The target is a bacterial DNA-binding protein, or possibly one domain of it: MNNLPTQYLTKKQAIEKYPFLSENMLKNLLFKNIGFFRDKVVKKIGRRIILDEVALLLFLSESNKKERMNGTS

The starting antibody Fv, with its heavy chain (HC) and light chain (LC) each numbered sequentially: VH: QVQLQESGPGLVKPSETLSLTCAVSGYSISSGPEWGWIRQPPGKGLEWIGSIYLSGVTVYNPSLKSRVTISVDTSKNQFSLKLSSVTAADTAVYYCAGQTLPKEPFNNWGQGTLVTVSS VL: QSVLTQPPSVSAAPGQKVTISCSGSSSDLEDSPFSWYQQLPGTAPKLLIYDNNKRPSGIPDRFSGSKSGTSATLGITGLQTGDEADYYCGTYNINPELVFGGGTKLEIK

Co-folded model of the target and the binder:
């Protein structure tokens, strides 16, 4: 219903904003590309890794519905 | 000074929808990353119902997910809970809560409102 | 589904120290930060500890927290009668669903 405008966060900004995010959790998502995380959530500007906030939250909440997000699940 | 205040009917009939609103004063709801509902049956522990994020994304307790809707109205600085098809097991004190500082999960709470489900 | 287990109650004398444990049942909590909430009788919960061991402004340093693996511990020193309350641990799992422990009643005797 509502249009959900997204914001773009650095890794540091995301970790500081949300109590459920840890540096290690985010490293695992990025490194292992769990559930195509890099394709769905990451937007690169040059060498920077930038995260789409709405995509991040949707990615995490959808794994609750479709598949587990712990490690290789 | 940030204040959260629950409002809504204290008595709901079985099978109907429990509907509550949380009014936020002293803080813009658009500034907080997470707003949520937690309930506590009398004499029992806390149970998280669900949260709505600044972006409008919702996450719900899987045991309640099929019956829960949380929404936000930024123009009124309020967010709300609807819990459908209630039974006596849904009788509880309902709290609204929010995150108003980085990394501090639910650092602000309403006073709670008792909702009784009874014929 | 993730479960956080706390003892139902603990007791101690005024001026003493107590610890309250919170044991996680799932490995997906290994990297999850823990929080602790105090609920005084007849009141809403109040955040005491976040990010495992940090205190919000206004919380005295006699409240402390720690984490080891998927388990967390709340420490309270210099116990006062006003500390008599229920204490809940909380954490987010990877979905991010908020999970509370069952709560621990602290009695000051």
């Amino acid at each position: 219903m509502n249009n959900l405008p997204t914001q773009y966060l650095t890794k540091k900004q995301a970790i500081e904003k949300y109590p459920f995010l840890s540096e290690n959790m985010l490293k695992n998502l990025l490194f292992k590309n769990i559930g195509f995380f890099r394709d769905k959530v990451v937007k690169k500007i040059g060498r920077r890794i930038i995260l789409d906030e709405v995509a991040l939250l949707l990615f995490l909440s959808e794994s609750n519905k479709k598949e587990r997000m712990n490690g290789t699940s | 000074q940030v204040q959260l205040q629950e409002s809504g009917p204290g008595l709901v009939k079985p099978s109907e929808t429990l509907s509550l609103t949380c009014a936020v004063s002293g803080y813009s709801i658009s500034s907080g990353p997470e707003w949520g509902w937690i309930r506590q049956p009398p004499g029992k522990g806390l149970e998280w119902i669900g949260s709505i994020y600044l972006s409008g994304v919702t996450v719900y307790n899987p045991s309640l997910k099929s019956r829960v809707t949380i929404s936000v109205d930024t123009s009124k600085n309020q967010f709300s809970l609807k819990l459908s098809s209630v039974t006596a097991a849904d009788t509880a004190v309902y709290y609204c809560a929010g995150q108003t500082l980085p990394k501090e999960p639910f650092n602000n709470w309403g006073q709670g409102t008792l909702v009784t489900v009874s014929s | 589904q993730s479960v956080l287990t706390q003892p139902p109650s603990v007791s101690a004398a005024p001026g003493q120290k107590v610890t309250i444990s919170c044991s996680g049942s799932s490995s997906d909590l290994e990297d999850s930060p823990f929080s602790w909430y105090q609920q005084l009788p007849g009141t809403a919960p109040k955040l005491l500890i976040y990010d495992n061991n940090k205190r919000p402004s206004g919380i005295p340093d006699r409240f402390s927290g720690s984490k080891s693996g998927t388990s967390a511990t709340l420490g309270i020193t210099g116990l006062q009668t006003g500390d008599e309350a229920d204490y809940y641990c909380g954490t987010y799992n990877i979905n991010p669903e908020l999970v509370f422990g069952g709560g621990t009643k602290l009695e000051i005797k």

All structures and outcomes described here are computed predictions, and none has been checked by experiment.

## Arginine at HC 55

What does HC S55→R do in CDR-H2? Predicted affinity rises. Serine only grazes target L4, V54 and L57, whereas arginine hydrogen-bonds to the L4 backbone and rests against V54. Next door, HC L54 gains contact with target E53. The longer side chain probably helps by reaching a surface that serine hardly uses. This candidate becomes the incumbent, the best design so far.

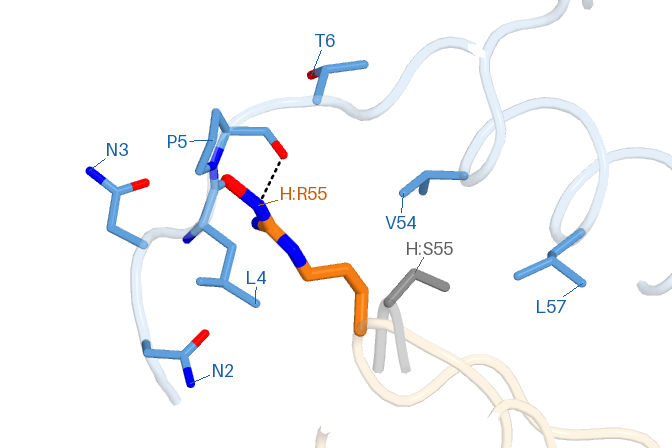
HC S55→R near target L4, P5, V54 and L57, with the old side chain in gray, the new one in orange and target residues in blue. Here and below, any dashes link polar atoms that lie close in one sampled model; the discussion ignores those that don't recur across predictions.

## Glutamate at LC 95

How does a negative charge in CDR-L3 fare, with LC N95→E? Predicted affinity falls. Asparagine lies against target N64, but glutamate only brushes N64 and L60. Burying a charge even partly is costly, and this one finds no compensating partner. The incumbent stays.

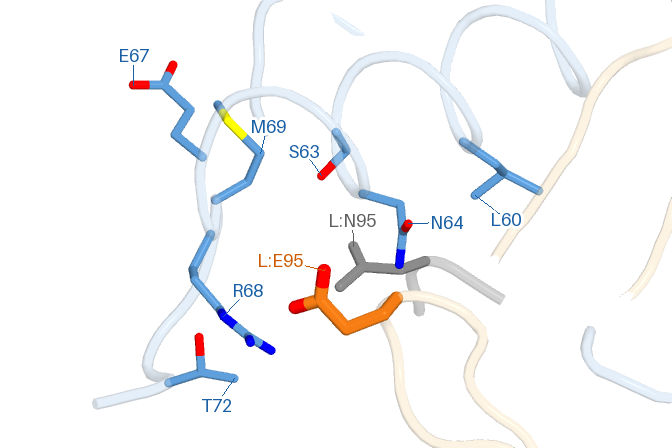
LC N95→E near target L60, N64 and R68.

## Isoleucine at LC 95

And a hydrophobic residue there, LC N95→I? This too is predicted to weaken binding, and is dropped. Like glutamate, isoleucine only skims target L60 and N64. Two very different chemistries give up the same close contact with N64, which suggests a problem of fit more than of charge.

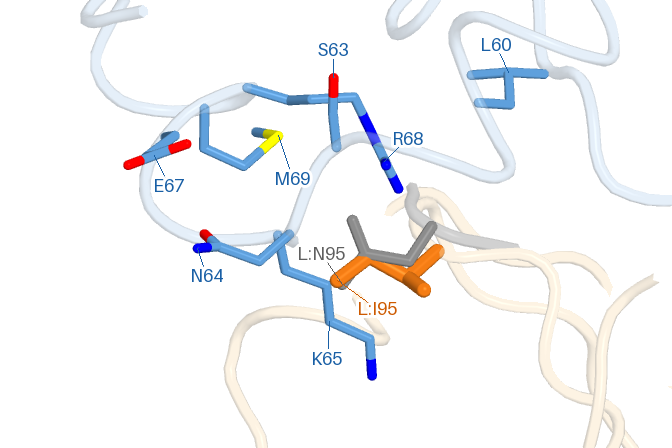
LC N95→I near target L60, S63 and N64.

## Phenylalanine at HC 57

What comes of enlarging a CDR-H2 hydrophobe with HC V57→F? Predicted affinity decreases. Valine nestles against target L57 and L58, but the ring lands on L60 and S61, and the binder shifts. LC N95 gains a backbone hydrogen bond to target N64, while HC Y53 loses target L57, LC P96 loses target L60, and HC K103 loses its bond to the backbone of target I15. The ring seems too bulky for this spot, so valine stays.

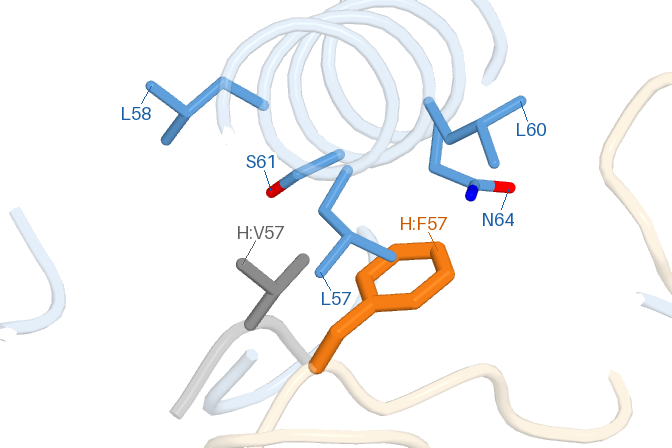
HC V57→F near target L57, L58, L60 and S61.

## Leucine at LC 92

What happens when LC Y92→L replaces a CDR-L3 aromatic with an aliphatic side chain? Predicted affinity falls sharply, and tyrosine is kept. Both residues touch target P19 and F20, so the contacts alone do not explain the drop. A flat ring may cover proline and phenylalanine in a way that leucine cannot.

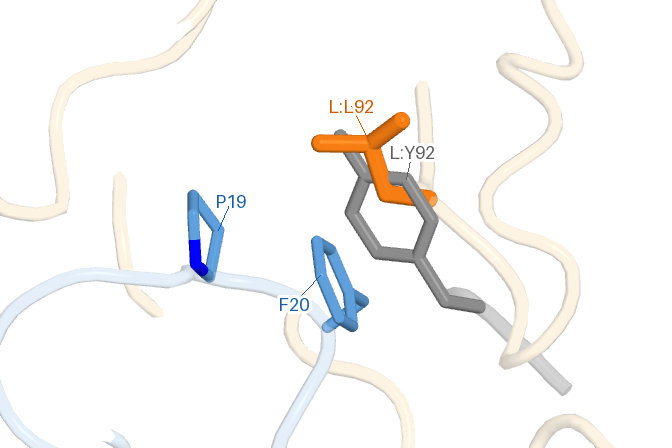
LC Y92→L beside target P19 and F20.

## Isoleucine at LC 96

How does CDR-L3 respond to LC P96→I? The swap is predicted to strengthen binding. Isoleucine keeps proline's contacts with target F20 and L60 and extends to S61, plausibly filling this hydrophobic patch more fully. Elsewhere, HC K103 gains target P19 and LC D31 gains target M25, though HC L54 loses target E53. This is the new incumbent.

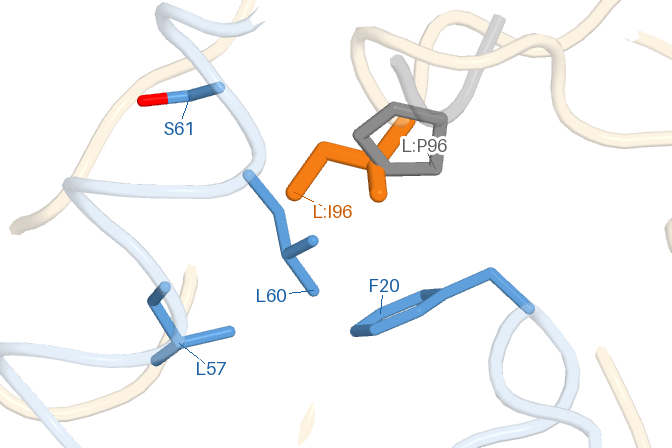
LC P96→I near target F20, L60 and S61.

## Tryptophan at LC 95

What does a large aromatic bring, with LC N95→W? Predicted affinity is about the same. In this incumbent, asparagine only grazes the target from L60 to S63. Tryptophan lies against target N64 and R68 and hydrogen-bonds to the N64 backbone, while LC E97 forms a salt bridge with R68. Such polar contacts may merely replace interactions with water. The swap is not adopted.

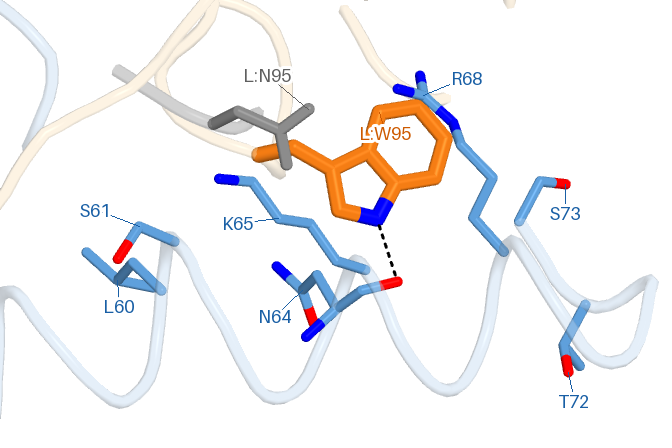
LC N95→W near target N64, K65 and R68.

## Valine at LC 94

Does trimming a CDR-L3 side chain with LC I94→V matter? Predicted affinity hardly moves. Isoleucine makes only glancing contact with target L60, so there is little to lose. Valine forms a backbone hydrogen bond to target K65, with no evident benefit, and the incumbent stands.

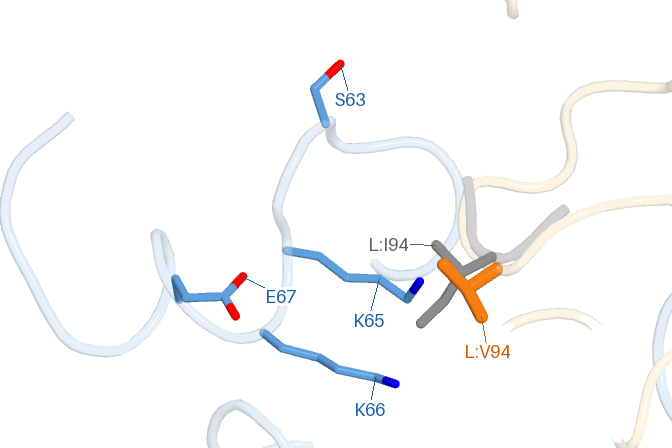
LC I94→V near target S63, K65 and K66.

## Swaps across CDR-L1 and CDR-L3

What is the joint effect of LC D31→W + LC I94→K + LC I96→V? Predicted affinity decreases. In CDR-L1, tryptophan keeps the backbone bond to target S22 and the contacts with N24 and M25, but lacks aspartate's hydrogen bond to N24. Lysine, like isoleucine, only brushes target L60, and valine retains F20 and L60 but falls short of S61. Either loss could matter, but no swap can be singled out, and none is kept.

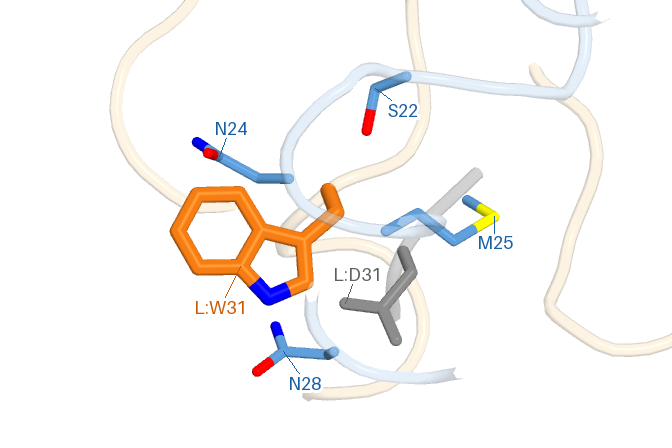
LC D31→W near target S22, N24, M25 and N28.

## Swaps across CDR-H2 and CDR-H3

How does HC V57→I + HC L101→P + HC E104→K fare? Predicted affinity stays roughly level. Isoleucine adds target V54 to valine's contacts with L57 and L58, while the CDR-H3 positions make no lasting target contact before or after. HC L54 picks up target E53 and L57, and HC P102 picks up target K17, but HC K103 loses a backbone bond with target E16. Gains and losses may cancel, and the incumbent remains.

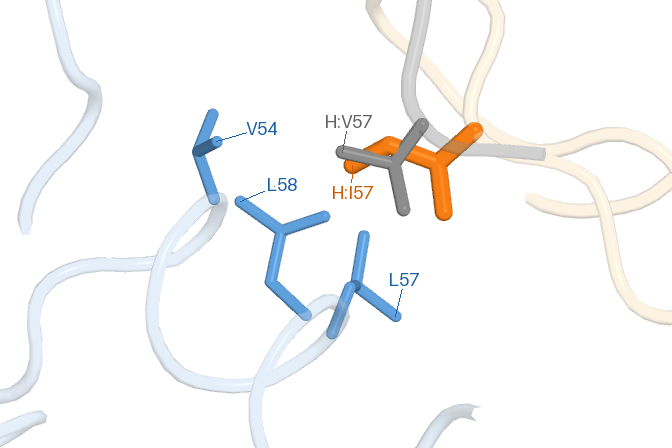
HC V57→I beside target V54, L57 and L58.

## Swaps across CDR-H2 and CDR-L3

What follows from HC R55→G + LC I96→P + LC E97→A? Predicted affinity drops steeply. Glycine makes a backbone bond with target L4 but gives up arginine's side-chain contacts with L4 and V54 and its bond to the P5 backbone. Proline holds only target F20, losing L60 and S61, and LC 97 has no lasting contact either way.

The binder also shifts: HC Q99 leaves target P19, and HC K103 loses bonds to the backbone of target K17 and Y18. Removing both earlier gains is a likely cause, though the swaps cannot be separated. All are discarded.

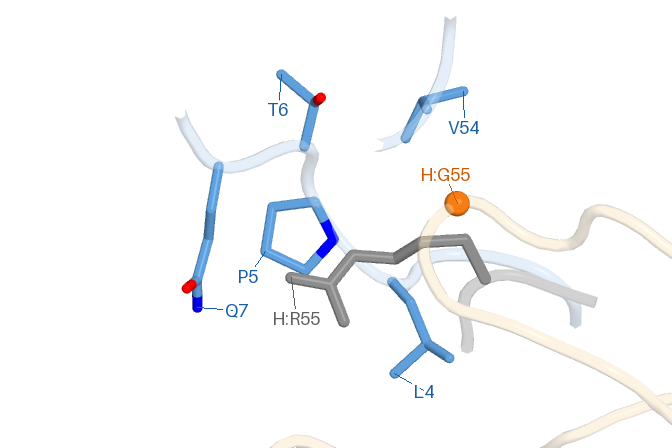
HC R55→G near target L4, P5 and V54.

## Isoleucine at HC 55

What if charge gives way to a hydrophobe, with HC R55→I? Predicted affinity is essentially unchanged. Arginine touches target L4 and V54 and bonds to the P5 backbone, whereas isoleucine settles against E53, V54 and L57 on the helix. Reaching the target around V54 appears to matter more than carrying a charge. Arginine stays in the incumbent.

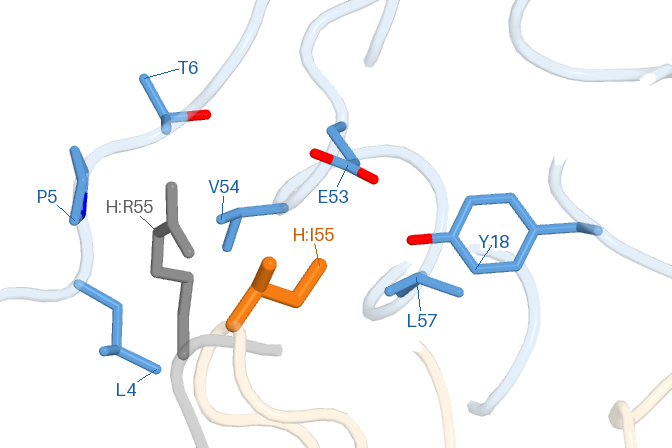
HC R55→I near target L4, P5, E53, V54 and L57.

## Earlier positions in combination

What does HC V57→I + LC I94→L + LC N95→W do? Predicted affinity increases. Isoleucine again adds target V54, and leucine still only grazes target L60. Where asparagine skimmed the surface, tryptophan now sits among target M25, L29, I34, F59, L60 and K65. HC L54 gains target E53, V54 and L57, while HC R55 loses target V54 and LC I96 loses target S61.

Burying the indole in this largely hydrophobic pocket is an attractive explanation. Yet tryptophan alone sat elsewhere and made no difference, so the credit belongs to the combination, which becomes the incumbent.

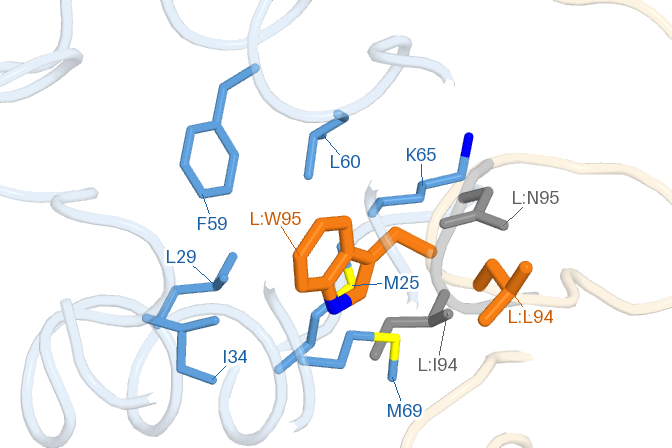
LC N95→W + LC I94→L near target M25, L29, I34, F59, L60 and K65, with the old binder laid onto the new pose.

## Methionine at HC 102

What does a longer side chain in CDR-H3 offer, with HC P102→M? Predicted affinity holds about steady. Proline just brushes target E16 and K17, and methionine lies against both. These charged neighbors probably offer a hydrophobe little reward, and the swap is left out.

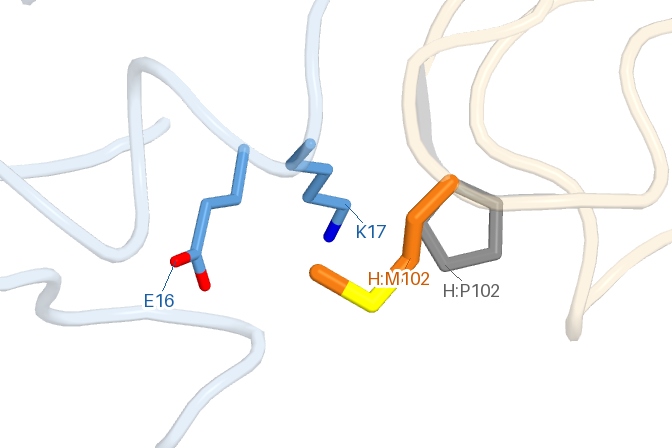
HC P102→M beside target E16 and K17.

## Arginine at LC 92

How does LC Y92→R compare with the incumbent? It is predicted to weaken binding greatly. Arginine keeps target F20 but loses P19. Although LC D31 gains a hydrogen bond to target N24, LC W95 loses target M25 and L29, and HC I57 loses target V54. Together with the leucine result, this suggests a need for the aromatic ring, so tyrosine stays.

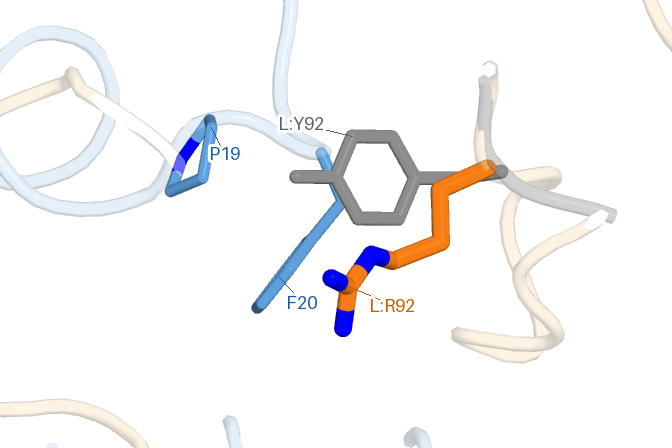
LC Y92→R beside target P19 and F20.

## Phenylalanine at HC 53

What happens when HC Y53→F removes a hydroxyl in CDR-H2? Predicted affinity is much as before. Phenylalanine touches the same target residues, Y18, F20 and L57, and LC L94 gains a backbone bond to target K65. The hydroxyl appears dispensable, but with nothing gained, the incumbent holds.

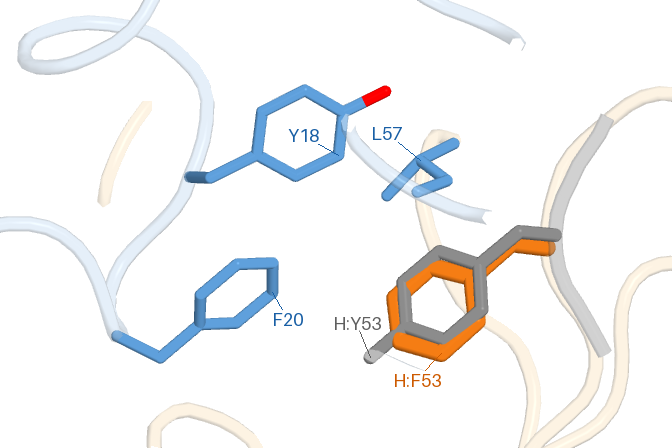
HC Y53→F among target Y18, F20 and L57.

## Arginine at HC 53

And if the ring itself is replaced, with HC Y53→R? Predicted affinity falls a long way. Arginine retains only target F20, losing Y18 and L57. HC L54 and HC I57 both lose target V54, though HC R55 regains it, and LC D31 trades its hydrogen bond to target N28 for one to N24. A flexible, charged side chain seems a poor match for this aromatic and aliphatic cluster, and the swap is rejected.

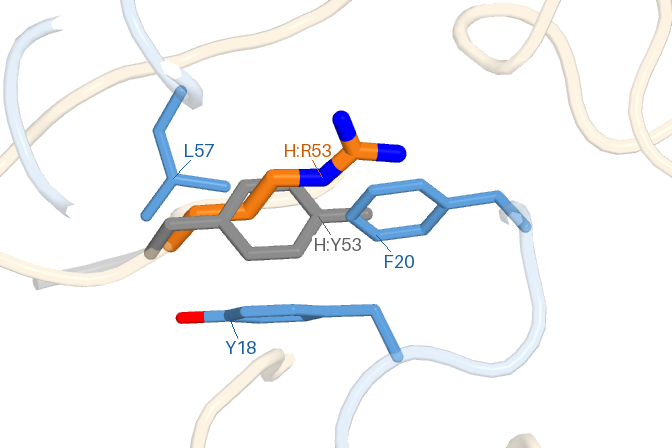
HC Y53→R among target Y18, F20 and L57.

## Valine at HC 57

What does the reversion HC I57→V do? Predicted affinity shows no clear change. Valine keeps target L57 and L58 and gives up V54, which HC R55 now touches. The extra methyl group therefore seems to contribute little to the earlier combination, leaving the LC swaps as the likelier source of its gain. The incumbent keeps isoleucine.

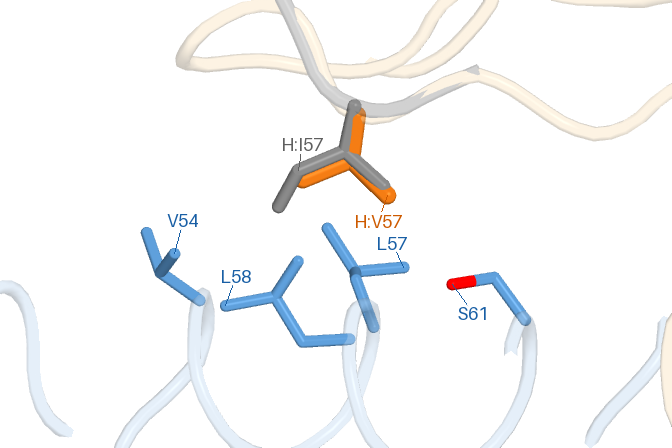
HC I57→V beside target V54, L57 and L58.

## What this target wants

The best design carries HC S55→R + HC V57→I + LC I94→L + LC N95→W + LC P96→I, and its predicted affinity is far higher than that of the start: VH: QVQLQESGPGLVKPSETLSLTCAVSGYSISSGPEWGWIRQPPGKGLEWIGSIYLRGITVYNPSLKSRVTISVDTSKNQFSLKLSSVTAADTAVYYCAGQTLPKEPFNNWGQGTLVTVSS VL: QSVLTQPPSVSAAPGQKVTISCSGSSSDLEDSPFSWYQQLPGTAPKLLIYDNNKRPSGIPDRFSGSKSGTSATLGITGLQTGDEADYYCGTYNLWIELVFGGGTKLEIK

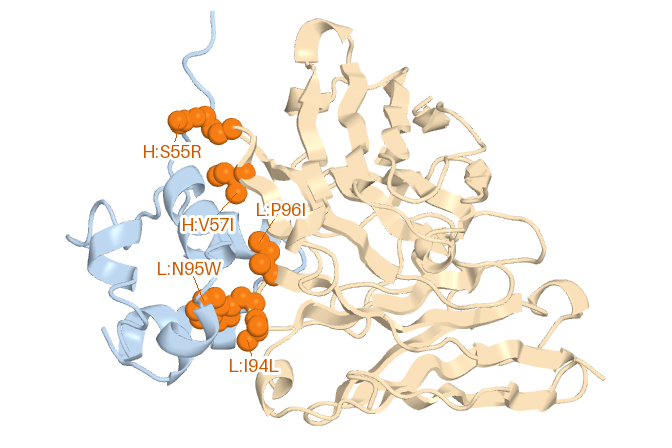
The whole final complex, with the target in pale blue, the binder in pale orange and side chains that differ from the start as orange spheres.

The predictions favor aromatic rings around the target's Y18, P19 and F20: tyrosine at LC 92, and tyrosine or phenylalanine at HC 53. Along the target helix from V54 to L60, they favor medium-sized hydrophobes, with valine or isoleucine at HC 57 and isoleucine at LC 96. Arginine and isoleucine serve about equally at HC 55, although the arginine is not among the final model's firm contacts. Tryptophan at LC 95 is favored in the company of leucine at LC 94, where it reaches the pocket lined by target M25, L29, I34 and F59.

Polar anchors complete the modelled interface. HC Q99 and HC K103 bond to the target backbone between I15 and L21, and LC D31 bonds to target S22 and N28, though none was varied alone.

The predictions argue against arginine at HC 53 or LC 92, leucine at LC 92, phenylalanine at HC 57, and glutamate or isoleucine at LC 95. They also give little reward for extra contacts with charged or polar surface residues such as target E16, K17, N64 and R68.